Biochemist: What surface does this 69-residue minibinder cover on its target, a DUF2935 domain-containing protein from Clostridiaceae?

Target: MYNVYRRIQLYCYTLATNLTCVFNELLLWTDISSEHPIFIETVAKLTNKKLPKKLLDELKKVNSDFSKLNKKVENLKKRCFSHGPANPYVIMEIKKIIHEFFQYDMYFINLLCNIMEYEKEDKVWQTLLHHIHHEQKFMYELFTQLYKQL

Starting binder: MDEEREREYERALEELGLDQEEFRRRSGGPEDELALAVIALAIATRNMSERAKEIARDILEDLLEELEQ

This is the structural model for those sequences.
């Protein structure tokens, strides 16, 4: 079975070889991170989970923050490649984007822990949340390595 | 009984490329928590990339394995 983190290890293991690979990883993981709150909200709705409005609003914030970050990555990629080879200011902008990712990811990881306190005996609900939590923690580690190599 | 929900479950399994017989054997019908999760993720990913659908599929296959314990 094809697995997204196996793909990352195959293509970006030696991260600093070209910026196209870095941009592709940033686009992939900001997109996935924006989708995860939608998964949670949609399952909660269809399974009649009575989550506090505050937590639902925070999920919407996570979707919005990662969606905006995904757009920032797309715009930076377009600007950088329409102006010729990469330059040191591109690296600084990439580092700023990764720093924003860390902030949003820490927020989302903590939010997931709060959501996990609801319906603790529901195995389907808990497995979904733990899977997403694991992926967000993986992304934090991945982007830590990306940042170090820039 | 909800025939529309049953049709939604069947369609969701197809859209996500999940094994119809395995998932239906484990779910208690289209109103079951597993079936609703399948339907929800199919709806959520309908307009998303193939990679998003693969991630949703991986989540649901993990759920199936956890429920079989």
């Amino acid at each position: 079975m094809y697995n997204v983190y196996r793909r990352i290890q195959l293509y970006c293991y030696t991260l600093a070889t070209n910026l196209t690979c870095v941009f592709n990883e940033l686009l992939l993981w900001t997109d996935i991170s924006s989708e995860h709150p939608i998964f949670i909200e949609t399952v909660a709705k269809l399974t009649n989970k009575k989550l506090p409005k505050k937590l639902l609003d925070e999920l919407k914030k996570v979707n919005s923050d990662f969606s905006k970050l995904n757009k920032k990555v797309e715009n930076l990629k377009k600007r950088c490649f329409s102006h010729g080879p990469a330059n040191p200011y591109v690296i600084m902008e990439i580092k700023k984007i990764i720093h924003e990712f860390f902030q949003y990811d820490m927020y989302f990881i903590n939010l997931l822990c709060n959501i996990m306190e609801y319906e603790k005996e529901d195995k389907v609900w808990q497995t979904l949340l733990h899977h997403i939590h694991h992926e967000q923690k993986f992304m934090y580690e991945l982007f830590t390595q990306l940042y170090k190599q820039l | 009984m909800d025939e529309e929900r049953e049709r939604e479950y069947e369609r969701a399994l197809e859209e996500l490329g999940l094994d119809q017989e395995e998932f239906r054997r484990r779910s208690g019908g289209p109103e079951d928590e597993l079936a609703l999760a399948v339907i929800a993720l199919a709806i959520a990913t309908r307009n998303m990339s193939e990679r998003a659908k693969e991630i949703a599929r991986d989540i649901l296959e993990d759920l199936l394995e956890e429920l079989e314990q």

Structural biologist: Its third and fourth helices cover two largely helical stretches of the target, Leu28 to Lys49 and Asp122 to Glu135, where nonpolar side chains lie among polar and charged ones. All structures and binding effects described here are computed predictions, not laboratory measurements.

Biochemist: Each round is compared with the baseline, the best design so far. What does Ala44→Thr + Asp58→Ala do?

Structural biologist: It is predicted to impair binding. In helix 3, Thr44 keeps the target's Phe39, reaches Ile38 and hydrogen-bonds to Thr42, while position 58 in helix 4 loses faint contact with target Met1 and His131. Either substitution could be responsible, and neither is kept.

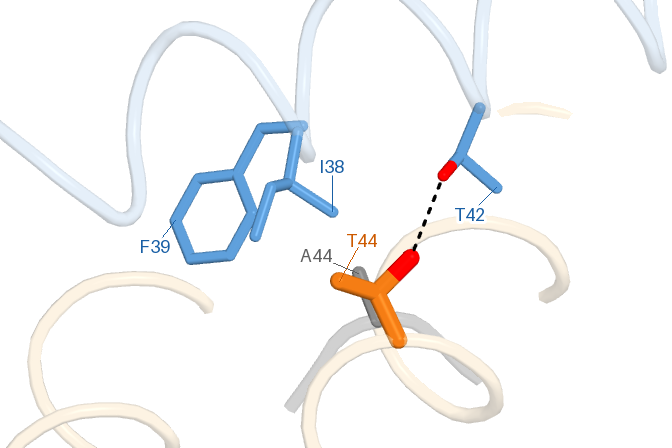
Ala44→Thr beside target Ile38, Phe39 and Thr42, with the old side chain gray, the new one orange and target residues blue. The close-ups each come from a single predicted structure, whose polar contacts are dashed; the text follows the consensus of the predictions, so the two can differ.

Biochemist: And Leu67→Arg, in helix 4?

Structural biologist: That is far inferior by the score. Leucine only grazes the target's Lys123, and arginine finds no lasting partner. Binder Ala40 also loses target Thr42, but these changes hardly explain so large a penalty.

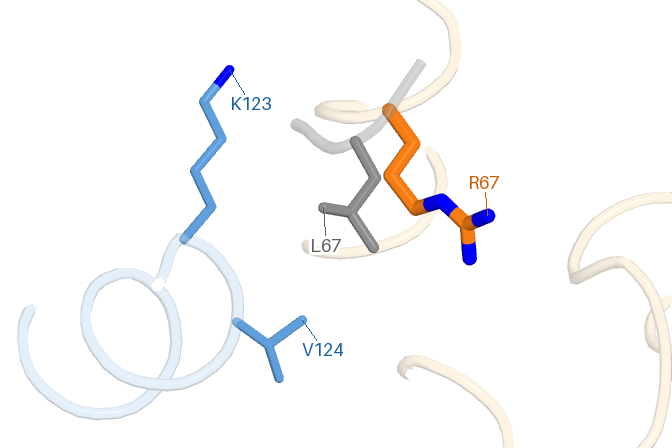
Leu67→Arg near target Lys123 and Val124.

Biochemist: What about Glu31→Asn, in the loop before helix 3?

Structural biologist: It is predicted to improve binding and becomes the baseline. Neither side chain steadily touches the target, although binder Leu36 gains contact with target Leu46. The benefit may be indirect, through loop shape or removal of a negative charge.

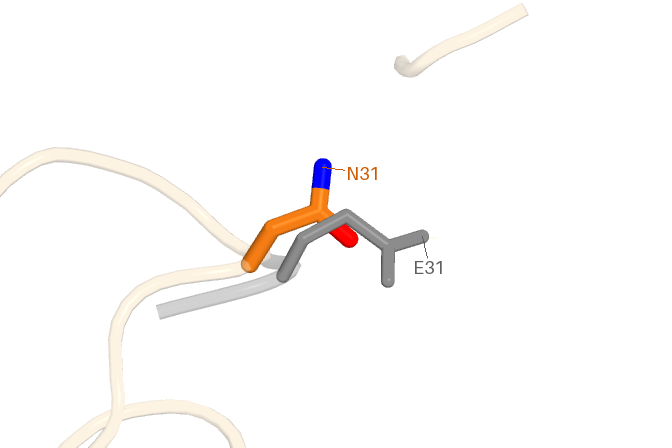
Glu31→Asn, with no target residue close enough to show.

Biochemist: How does Ile59→Asn + Asp62→Asn fare?

Structural biologist: This helix 4 pair is computed to be unfavorable. Ile59 nestles against the target's Phe39, Leu128 and His131, which asparagine merely brushes. Asn62 keeps the hydrogen bond to His131 but loses target Met1. A polar amide probably suits the nonpolar patch at 59 poorly, though the pair cannot establish that.

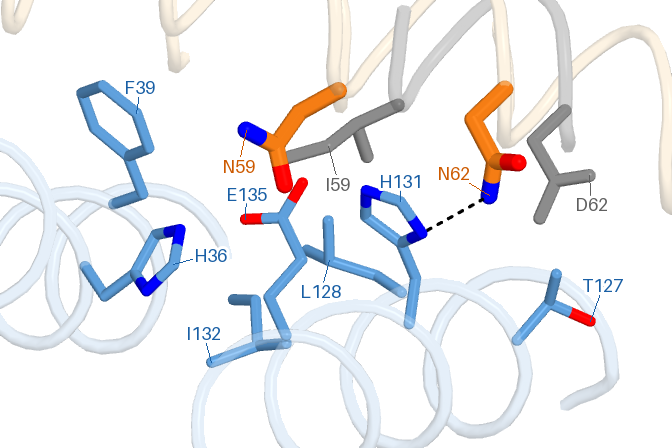
Ile59→Asn + Asp62→Asn with target residues including Phe39, Leu128 and His131.

Biochemist: What happens with Leu63→Thr, on the same helix?

Structural biologist: It is superior by the score and joins Asn31 in the baseline. Leucine touches the target's Val124 and Thr127, whereas threonine touches only Val124. Reduced contact does not explain the gain; perhaps a side chain branched close to the backbone fits better here.

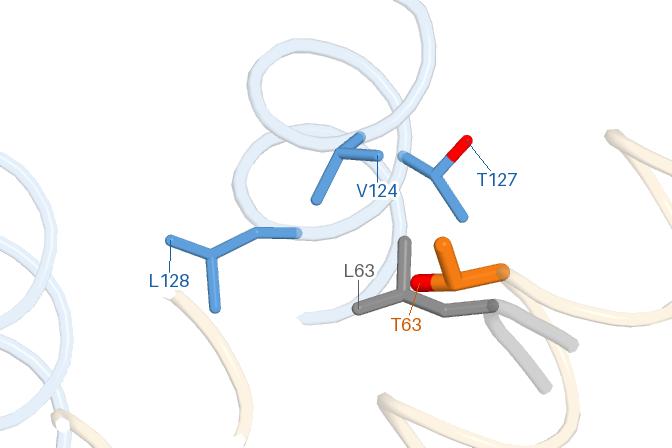
Leu63→Thr beside target Val124, Thr127 and Leu128.

Biochemist: And Ile55→Arg, earlier in helix 4?

Structural biologist: Predicted binding is essentially unchanged, so isoleucine stays. Arginine trades nonpolar contact with the target's Ile32 and Phe39 for a hydrogen bond to Tyr5 and a salt bridge to Glu135. The new polar interactions may roughly repay the lost packing.

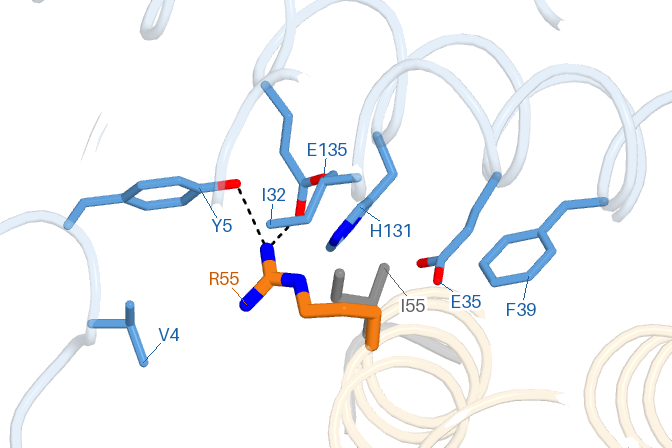
Ile55→Arg with target residues including Tyr5, Ile32, Phe39 and Glu135.

Biochemist: What does Leu41→Glu do in helix 3?

Structural biologist: It is predicted to impair binding severely. Leucine lies against the target's Phe39 and Val43, and glutamate retains only Phe39. The binder shifts, and its Ala40, Ala44 and Thr45 lose contacts too. The likely cost is stripping water from a charge on a nonpolar surface.

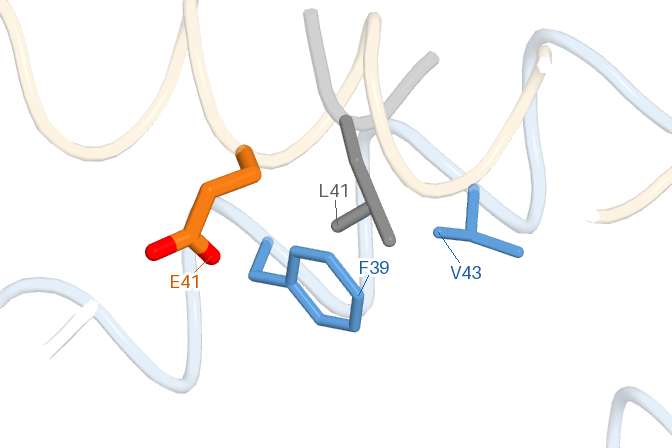
Leu41→Glu beside target Phe39 and Val43.

Biochemist: How about Glu33→Asn + Ala44→Val, both in helix 3?

Structural biologist: Together they are inferior by the score. Glu33 forms a salt bridge with the target's Lys49 while sitting near the like-charged Asp122. Asparagine gives up the bridge and hydrogen-bonds to Asp122, and Val44 adds target Ile38 to Phe39 and Thr42. The lost bridge or crowding at 44 could be responsible.

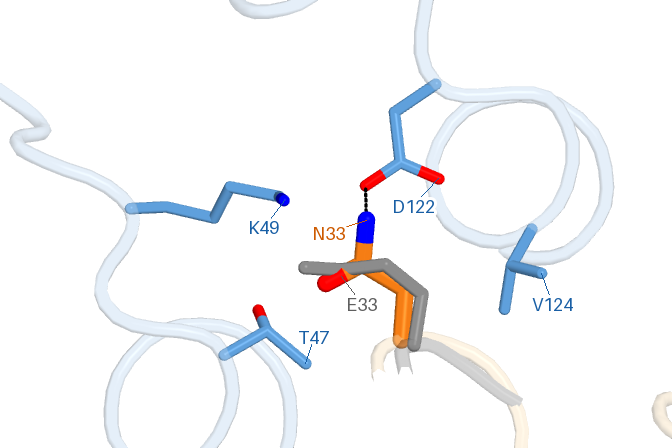
Glu33→Asn near target Thr47, Lys49, Asp122 and Val124.

Biochemist: And Ala40→Tyr, along that helix?

Structural biologist: It is computed to be strongly unfavorable. Alanine fits against the target's Thr42, Val43 and Leu46. Tyrosine extends to Thr47 and Val124, the binder moves, and its Glu33 loses the salt bridge. The ring seems too large for the space a methyl group occupies.

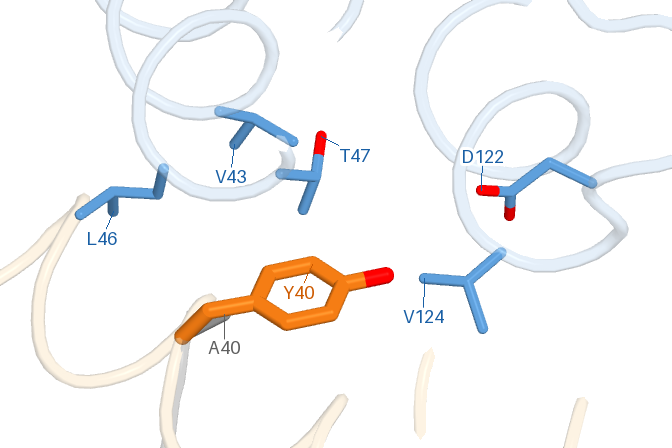
Ala40→Tyr, with the old binder laid onto the new pose, near target Val43, Leu46, Thr47 and Val124.

Biochemist: What comes of Ile39→Leu + Asp58→Asn?

Structural biologist: The pair is far inferior by the score. The binder's Ile39, in helix 3, rests on target Leu46, which leucine scarcely reaches. Position 58 skims target His131 either way. The Glu33 salt bridge and binder Met48's contact with target Phe39 also disappear, suggesting wider loosening that cannot be assigned to either substitution.

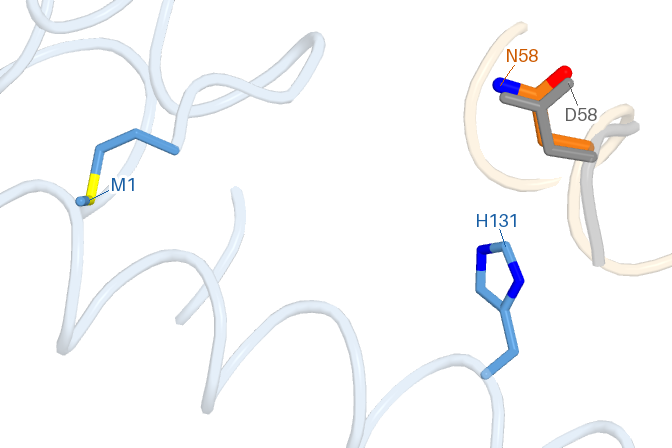
Asp58→Asn near target Met1 and His131.

Biochemist: And Thr45→Ser + Asp62→Leu?

Structural biologist: They are predicted to impair binding greatly. Lacking threonine's methyl group, Ser45 in helix 3 retains only slight contact with the target's Phe39. Leu62 meets target Thr127 but cannot make aspartate's hydrogen bond to His131. The binder's Glu33 bridge goes as well, and any of these losses may matter.

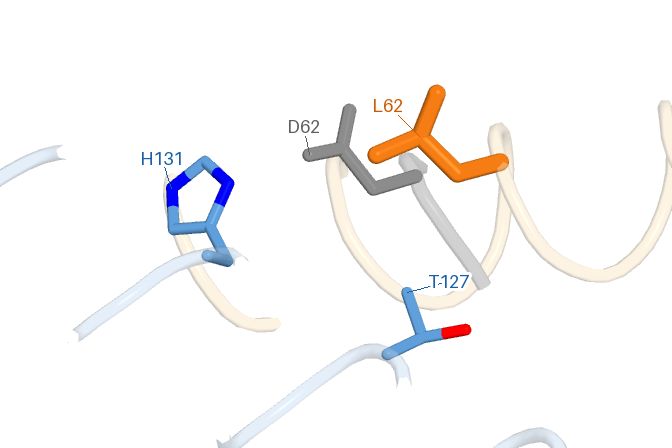
Asp62→Leu beside target Thr127 and His131.

Biochemist: What is the result for Leu67→Phe?

Structural biologist: It is computed to be highly unfavorable. Where leucine hardly meets the target, the ring lies against its Lys123 and Val124. The added contact leaves the penalty unexplained.

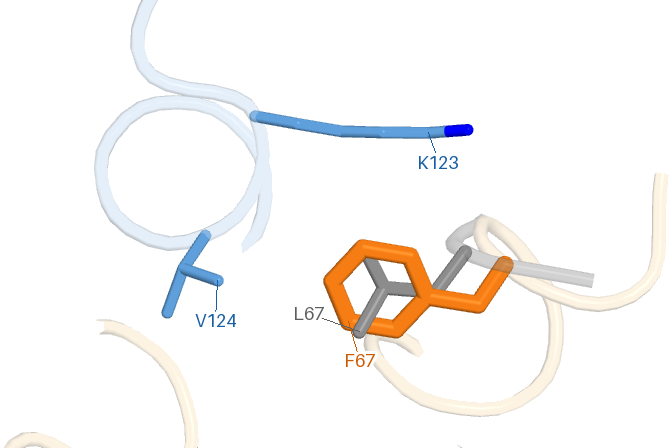
Leu67→Phe near target Lys123 and Val124.

Biochemist: How does Glu33→Leu compare?

Structural biologist: It is inferior by the score. Leucine touches the target's Thr47 and removes the like charge near Asp122, but forfeits the bridge to Lys49. This suggests that a polar interaction is worth more here than nonpolar contact.

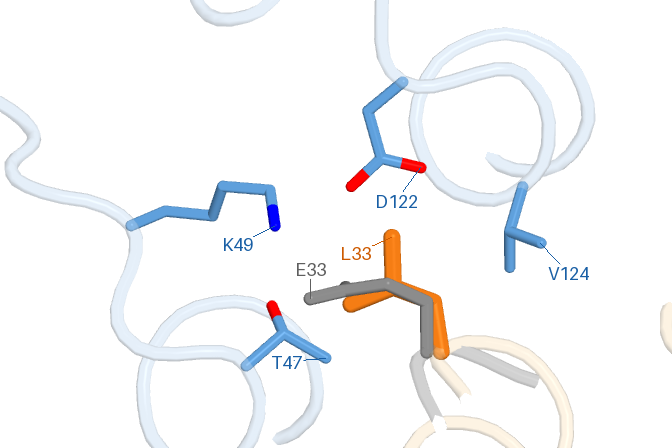
Glu33→Leu near target Thr47, Lys49, Asp122 and Val124.

Biochemist: And Met48→Ile, in the loop between helices 3 and 4?

Structural biologist: That is predicted to impair binding sharply. Methionine stretches across the target's Glu35, Ile38 and Phe39, while isoleucine reaches only Glu35. A long, flexible side chain appears necessary to reach the nonpolar pair from this loop.

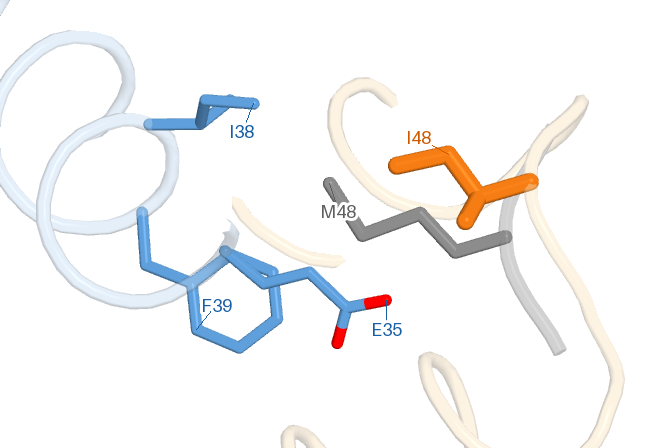
Met48→Ile beside target Glu35, Ile38 and Phe39.

Biochemist: What about Asp58→Ser + Thr63→Ile?

Structural biologist: This round is computed to be favorable, and both substitutions enter the baseline. Ile63 keeps the target's Val124 and adds Thr127, while Ser58, like aspartate, only brushes His131. Isoleucine may combine threonine's branching with greater nonpolar reach, but removing the charge at 58 could also contribute.

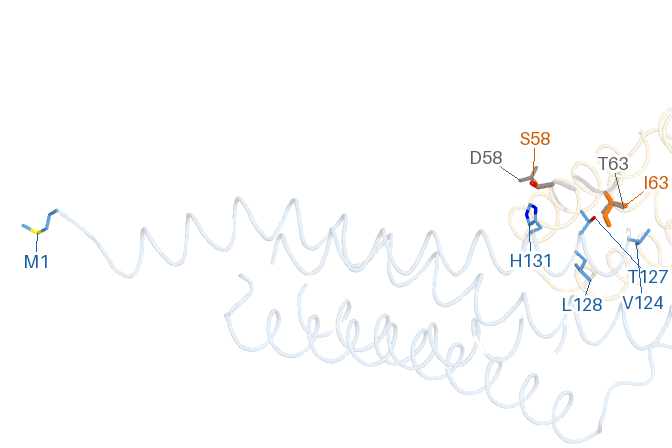
Asp58→Ser + Thr63→Ile with target residues including Val124, Thr127 and His131.

Biochemist: And Glu33→His?

Structural biologist: It is about level by the score, so glutamate stays. Histidine loses the bridge to the target's Lys49 but hydrogen-bonds to Asp122, keeps Val124 and adds Thr47. One polar partnership seems to compensate for the other.

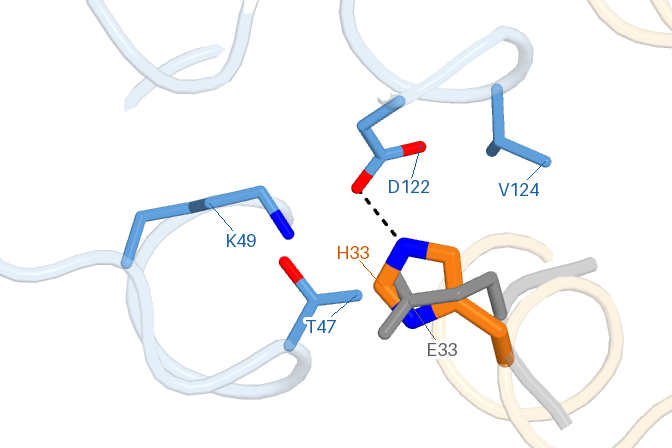
Glu33→His near target Thr47, Lys49, Asp122 and Val124.

Biochemist: Which design ranks highest overall?

Structural biologist: The one carrying Glu31→Asn + Asp58→Ser + Leu63→Ile. It is far superior to the start by the score, and its interface is predicted with confidence.

Its sequence: MDEEREREYERALEELGLDQEEFRRRSGGPNDELALAVIALAIATRNMSERAKEIARSILEDILEELEQ

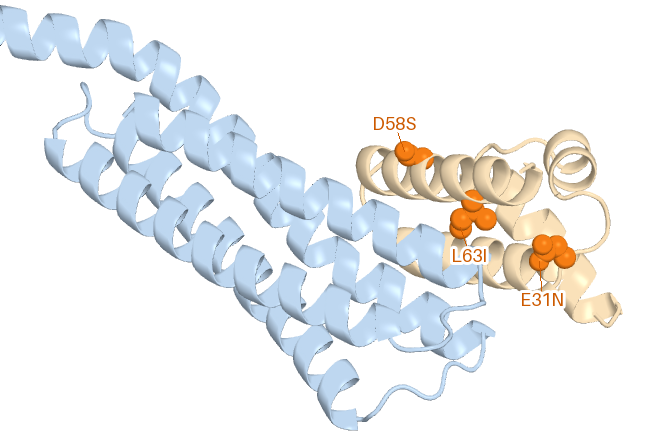
The whole final complex, with the target pale blue, the binder pale orange and side chains that differ from the start as orange spheres.

Biochemist: So what does this target want from a binder?

Structural biologist: The predictions favor nonpolar cover around the target's Phe39 and Val43, with the binder supplying leucine at 41, a long methionine at 48 and a small alanine at 40. Paired substitutions support, less directly, keeping binder Ile39, Ala44, Thr45 and Ile59, plus Asp62 as a hydrogen-bond partner for target His131.

At binder position 63 they favor threonine over leucine, and isoleucine further when it accompanies Ser58. Position 31 does better with asparagine than glutamate, 33 accepts glutamate or histidine facing the target's charged loop residues, and 55 accepts isoleucine or an arginine with polar partners. They argue against a negative charge at 41, a bulky ring at 40, shorter reach at 48, leucine at 33, and arginine or phenylalanine at 67, even where the new side chain touches more of the target.